Minibinder mutations against a DUF4440 domain-containing protein

The binder covers a patch of strands, helix and loops on a DUF4440 domain-containing protein from Pseudomonadota, where aromatic and small nonpolar side chains lie among polar and charged ones.

Target sequence: MDELLAELTALESELHHPGRAFARPRLERLLHPEFHEVGRSGRRYAREVVIDFLASAAARPAVVASGHRLQPLADGWALLHYRSEEVAADGVRLNPALRCSLWARTGEGWQLYYHQGTPEAG

Starting binder, 65 residues: MIDIENMTREEAIEALEEHFEDEYGPAAGAAVRELIEKNPANIDLIGDYYNGDDVRALLERIKAL

Here is the predicted structure of the unmutated complex.
Amino acid sequence: MDELLAELTALESELHHPGRAFARPRLERLLHPEFHEVGRSGRRYAREVVIDFLASAAARPAVVASGHRLQPLADGWALLHYRSEEVAADGVRLNPALRCSLWARTGEGWQLYYHQGTPEAG
Amino acid sequence: MIDIENMTREEAIEALEEHFEDEYGPAAGAAVRELIEKNPANIDLIGDYYNGDDVRALLERIKAL
């Protein structure tokens, strides 16, 4: 449990890496072929859209994630729950969200199958 | 500050590009334009990642036009 929690937390954190274009081959390994996500607006984004965004040089705000909790579902399937905040250039914390990521173990290792971020109720 | 409600689509994209360029550098500005031009879904995705009032207003303007 704690080893898997640490492993999936590290993979999730890699996807949050701020301010740099992500290597596309690495994204293709980390995101399951069936991956999609639902953003804070309630809109669904397909894998290709998310890869294009994460691989771009478009900067993303730094993210601080906390409260990671692992929920194993079945062999090779787990939910990772956590809270996130954006950190502005001046250090102000903003845009808190509660997040859930469904991770699947495949021949490529652990791959993100689904992600959803929901604005935290104030 | 320019009135967003009177911007053309290109003016709004240029303003958004300039915002990202000022905040994150020329590569970020160019990348934002490229993302929007490649797939309109990126307009919404960028908005999900940024909570700035000006950025949100520009994205909504671009999306409406």

Every structure and effect described here comes from a computed prediction of the interface, not from measurement. All mutations are in the binder, and each variant is compared with the working design, the best one so far.

1. Is the aspartate 48 to tyrosine variant predicted to bind more strongly or more weakly than the starting design? Result: More weakly. In binder helix 3, Asp48 hydrogen bonds to target Ser41 and Tyr45. The variant cannot be placed reliably, perhaps because a bulky ring suits this polar site poorly.

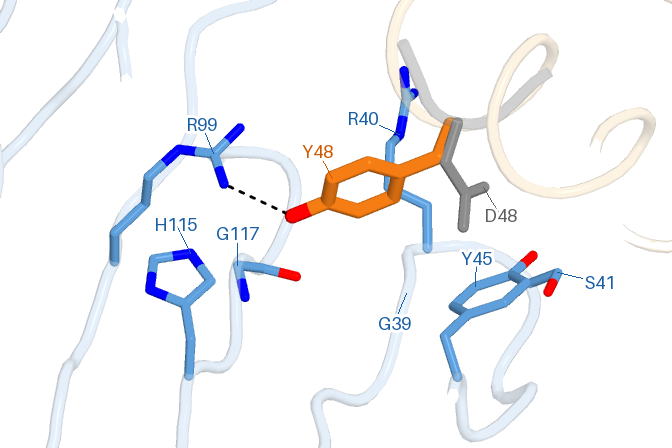
Aspartate 48 to tyrosine, with the old side chain gray, the new one orange, and target residues including Ser41 and Tyr45 blue. Each close-up shows one of several predicted models, with close polar atoms joined by dashes; some don't hold up in repeat predictions, and the text doesn't count them.

2. Would alanine 28 to threonine plus asparagine 51 to proline be expected to raise or lower binding? Result: Raise it, most likely. Binder Ala28 only grazes the target, whereas Thr28 rests on target Ala58 and hydrogen bonds to the Ala59 backbone. Binder Pro51 gives up a loop contact with target Asn95. Both mutations are carried forward, their separate effects unknown.

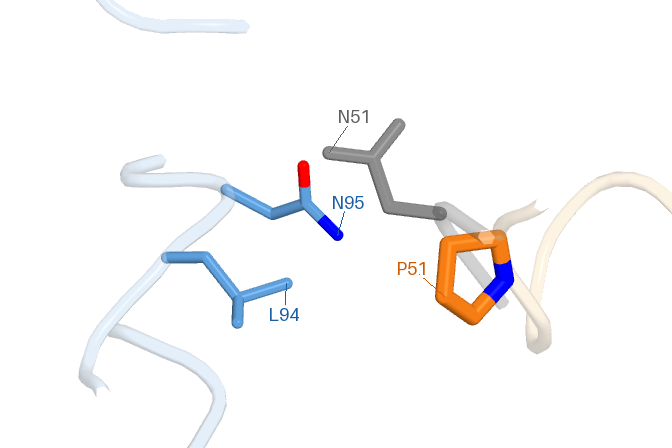
Asparagine 51 to proline, with target Leu94 and Asn95.

3. If the binder carried aspartate 48 to glutamine, would predicted binding strengthen? Result: No, it would weaken greatly. Glutamine bonds to the target's Arg40 backbone but loses the hydrogen bonds to Ser41 and Tyr45, suggesting that these prefer a charged acceptor.

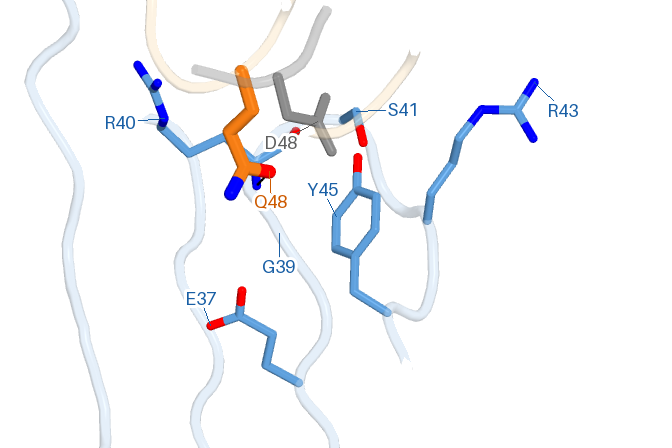
Aspartate 48 to glutamine, with target Arg40, Ser41 and Tyr45.

4. Is the alanine 31 to leucine variant a stronger or weaker binder than the working design? Result: Much weaker, as modelled. Ala31, in binder helix 2, lies against target Ala57 and Ala58. With leucine no dependable binding arrangement emerges, possibly for lack of room.

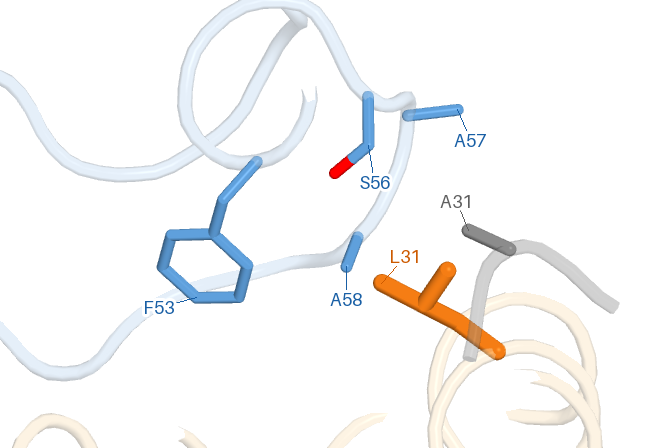
Alanine 31 to leucine, with target Ala57 and Ala58.

5. Would alanine 31 to phenylalanine, aspartate 44 to tyrosine and leucine 45 to methionine together raise or lower predicted binding? Result: Lower it sharply. Binder Met45 keeps leucine's contacts, but Tyr44 loses the salt bridge to target Arg43. Binder Phe31 meets target Phe53 and Ser56 as binder Leu35 leaves them, and the salt bridge from binder Lys38 to target Asp52 breaks. No single mutation can be blamed.

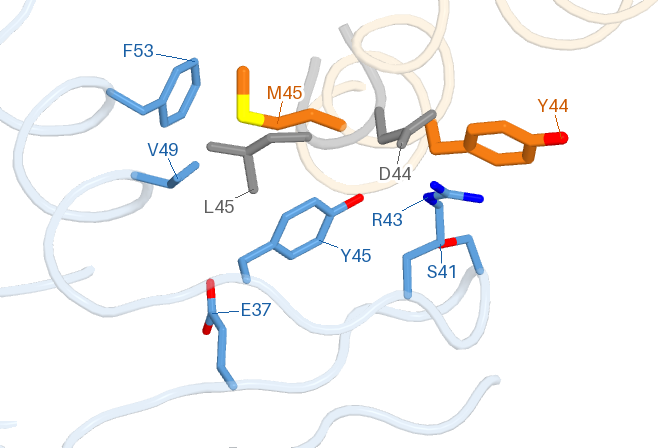
Leucine 45 to methionine and aspartate 44 to tyrosine, with target Arg43, Tyr45 and Phe53.

6. With aspartate 48 to glutamate, would binding get stronger? Result: Yes, it is predicted to. Glutamate keeps the hydrogen bonds to target Ser41 and Tyr45 and adds bonds to the Arg40 backbone. Its extra length probably seats the same charge better against this loop. Glu48 joins the working design.

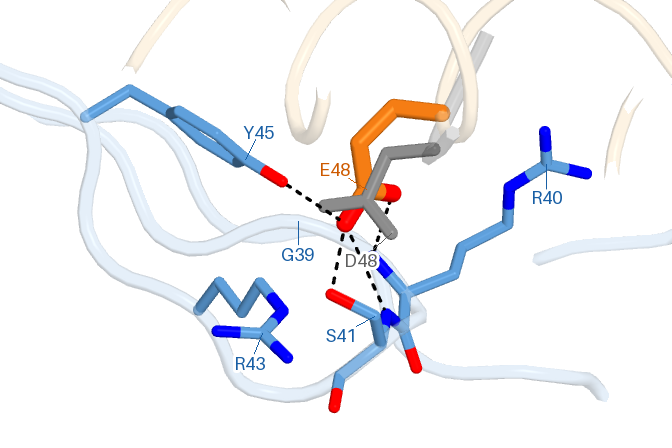
Aspartate 48 to glutamate, with target Arg40, Ser41 and Tyr45.

7. Is a variant with tyrosine 24 to phenylalanine, glutamate 48 to aspartate and tyrosine 50 to phenylalanine a stronger or weaker binder? Result: Weaker, by prediction. Binder Phe24 still touches target Ala59, but Asp48 forfeits the bonds to target Arg40. Lacking a hydroxyl, binder Phe50 loses the bond to the target's Ala59 backbone and contacts only Pro61. Both losses may contribute.

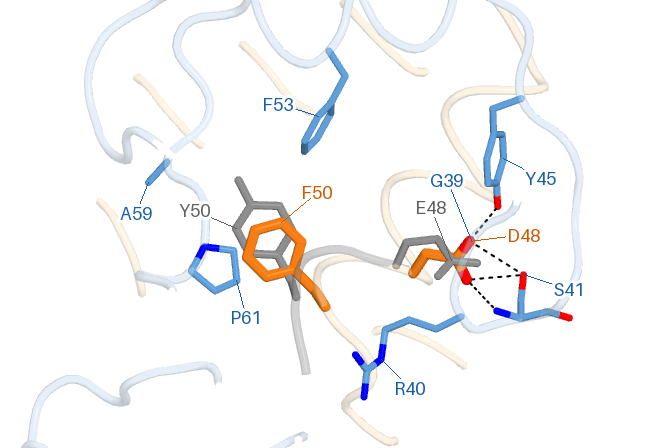
Glutamate 48 to aspartate and tyrosine 50 to phenylalanine, with target Arg40, Ala59 and Pro61.

8. Would lysine 38 to threonine plus aspartate 44 to threonine be expected to raise or lower binding? Result: Lower it, most likely. The respective salt bridges to target Asp52 and Arg43 disappear. A new hydrogen bond from binder Thr44 to target Tyr45 apparently cannot compensate.

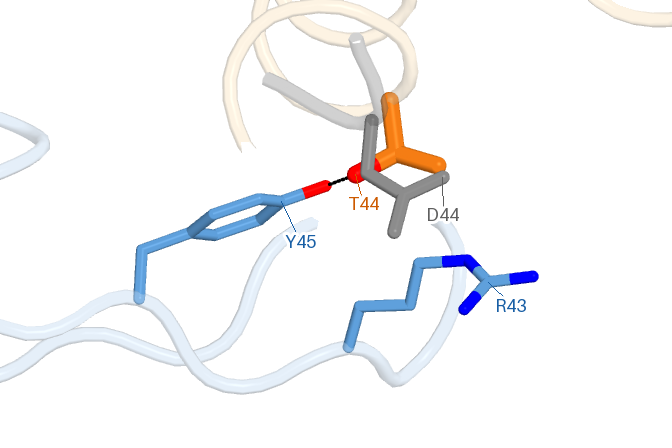
Aspartate 44 to threonine, with target Arg43 and Tyr45.

9. If the binder carried threonine 28 to asparagine, would predicted binding strengthen? Result: No, it would weaken greatly. Asparagine still touches target Ala58 and bonds to the Ala59 backbone, although binder Ala41 slips off target Val49. The contacts do not explain so large a drop.

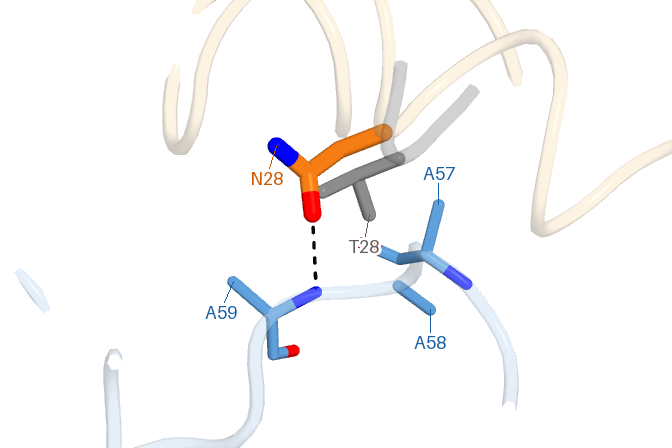
Threonine 28 to asparagine, with target Ala57, Ala58 and Ala59.

10. Is the asparagine 39 to glutamate variant a stronger or weaker binder? Result: Weaker, as computed. Either residue in this binder loop only brushes target Val49, but binder Lys38 loses its packing against target Asp52. The added negative charge may disturb that neighboring pair.

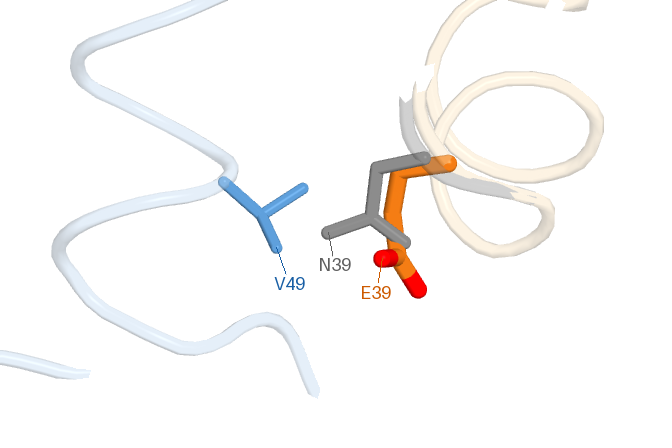
Asparagine 39 to glutamate, with target Val49.

11. Would leucine 45 to tyrosine be expected to raise or lower binding? Result: Raise it, most likely. Like leucine, this helix 3 tyrosine sits against target Tyr45, Val49 and Phe53, but it also reaches target Val50 and hydrogen bonds to Glu37. A hydroxyl-tipped ring seems to suit a nonpolar patch with an acidic edge. The mutation is kept.

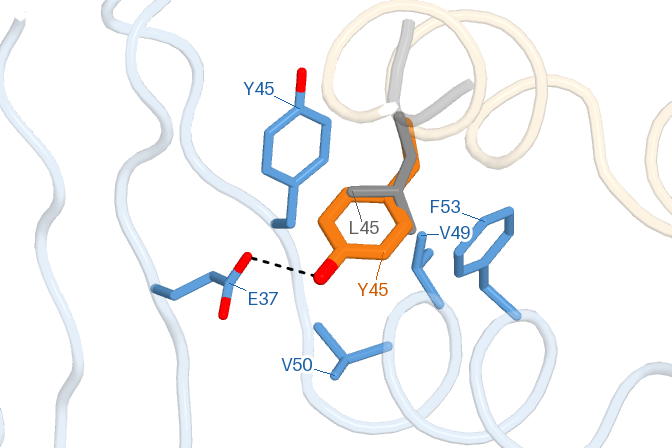
Leucine 45 to tyrosine, with target Glu37, Val50 and Phe53.

12. With glutamate 34 to lysine, alanine 41 to glutamate and tyrosine 49 to glutamine, would predicted binding strengthen? Result: No, it would stay about the same. Binder positions 34 and 41 make little or no contact either way. Binder Gln49 keeps target Phe53 but loses Arg60 and Pro61, while binder Tyr50 gains packing against target Ala59. The working design is unchanged.

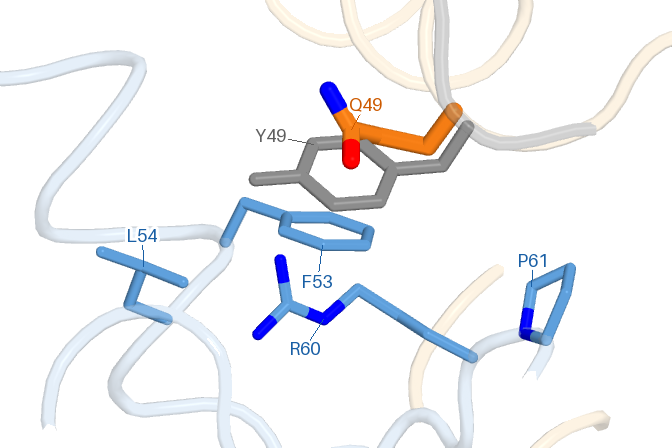
Tyrosine 49 to glutamine, with target Phe53, Arg60 and Pro61.

13. Is a variant with isoleucine 4 to threonine, alanine 27 to isoleucine and tyrosine 49 to tryptophan a stronger or weaker binder? Result: Stronger, by prediction. Binder position 4 still has no lasting contact, and 27 only skims target Ala57. Binder Trp49 keeps target Phe53, Arg60 and Pro61 and adds Leu54. Its broader ring is a plausible cause, though untested alone. All three mutations are carried forward.

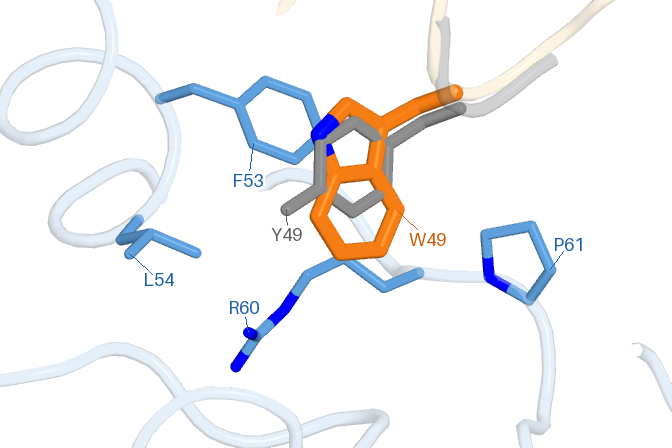
Tyrosine 49 to tryptophan, with target Phe53, Leu54, Arg60 and Pro61.

14. Would tyrosine 50 to methionine be expected to raise or lower binding? Result: Lower it, most likely. From a binder loop, Tyr50 leans on target Phe53 and Pro61 and bonds to the Ala59 backbone. Methionine, with neither ring nor hydroxyl, makes only glancing contact.

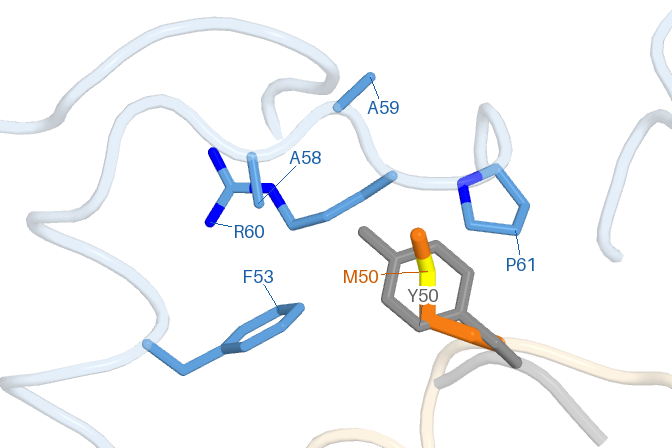
Tyrosine 50 to methionine, with target Phe53, Ala59 and Pro61.

15. If the binder carried tyrosine 45 to tryptophan, would predicted binding strengthen? Result: No, it would weaken greatly. Tryptophan touches the same residues but lacks the hydrogen bond to target Glu37. That loss, perhaps with a poorer fit of the larger ring, may be responsible.

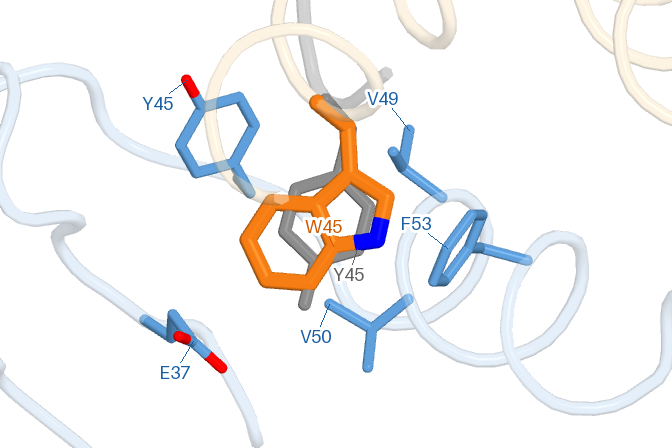
Tyrosine 45 to tryptophan, with target Glu37, Val49 and Phe53.

16. Is a variant with threonine 28 to alanine, tyrosine 45 to leucine and glutamate 48 to aspartate a stronger or weaker binder? Result: Much weaker, as modelled. These reversions replace residues that hydrogen bond to target Ala59, Glu37 and Arg40, respectively. The resulting complex is too uncertain for its contacts to be read.

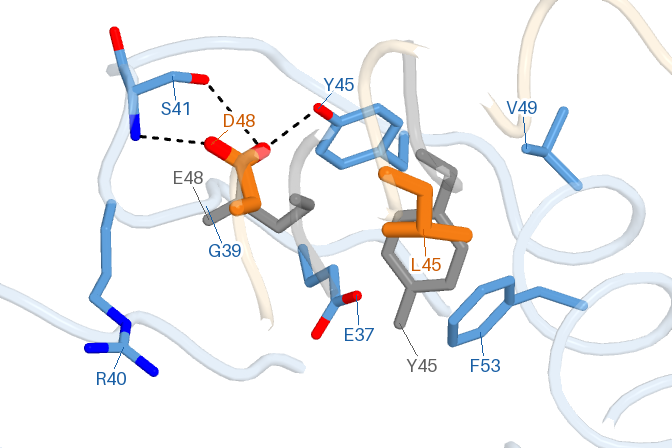
Glutamate 48 to aspartate and tyrosine 45 to leucine, with target Glu37, Arg40 and Phe53.

17. Would glutamate 48 to glycine be expected to raise or lower binding? Result: Lower it, most likely. The backbone bond to target Arg40 survives, but every side-chain interaction goes, including those with target Ser41 and Tyr45. Glycine may also loosen the helix.

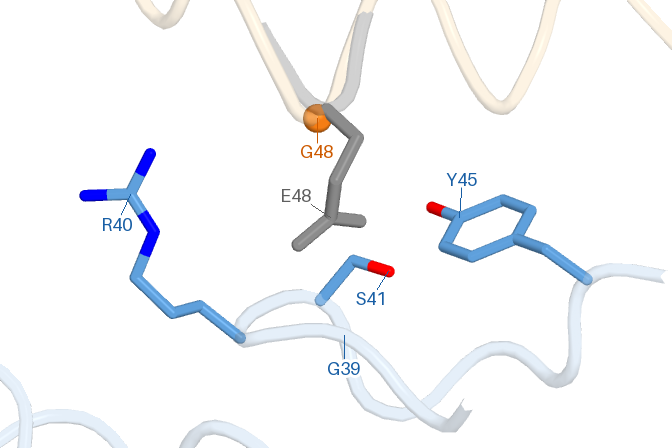
Glutamate 48 to glycine, with target Arg40, Ser41 and Tyr45.

18. With alanine 31 to glutamine and tyrosine 45 to methionine, would predicted binding strengthen? Result: No, it would weaken greatly. Binder Met45 keeps target Tyr45 and Phe53 but loses Glu37, Val49 and Val50. Binder Gln31 scarcely meets target Ala58, and binder Tyr24 and Thr28 lose their hold on that loop, possibly pushed away by the longer side chain. Either mutation could contribute.

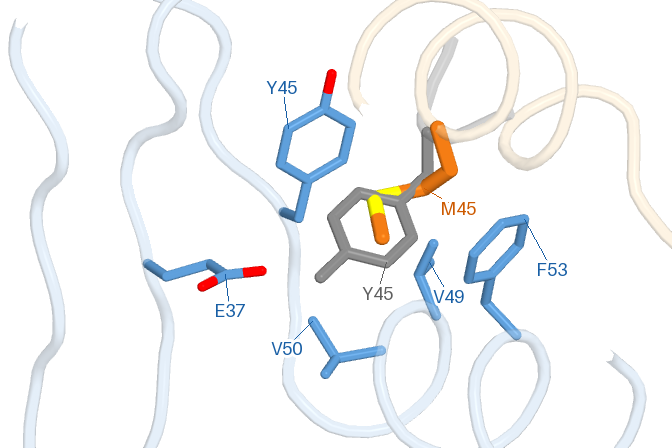
Tyrosine 45 to methionine, with target Glu37, Val49 and Val50.

The best design overall is variant 13, with a confidently modelled interface and far better predicted binding than the start. It carries Thr4, Ile27, Thr28, Tyr45, Glu48, Trp49 and Pro51.

Final sequence: MIDTENMTREEAIEALEEHFEDEYGPITGAAVRELIEKNPANIDYIGEWYPGDDVRALLERIKAL

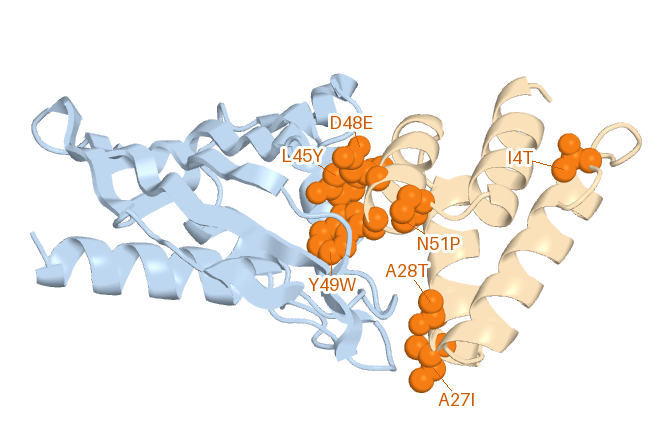
The final complex, with the target pale blue, the binder pale orange, and side chains that differ from the start as orange spheres.

The predictions favor a binder that combines aromatic packing around target Phe53 with well-placed hydrogen bonds. On helix 3, they prefer tyrosine at 45, reaching target Glu37, and glutamate at 48, engaging target Arg40, Ser41 and Tyr45. Tryptophan at binder position 49 appears useful, as do tyrosine at 50 and threonine at 28, which both bond to the target's Ala59 backbone. Binder Lys38 and Asp44 supply salt bridges to target Asp52 and Arg43, although the evidence for them, as for Trp49, comes from combined mutations.

The predictions also favor keeping a small alanine at binder position 31, against the target's alanine-rich loop. They argue against larger residues there, tryptophan at 45, uncharged residues at 48, asparagine at 28, glutamate at 39 and methionine at 50.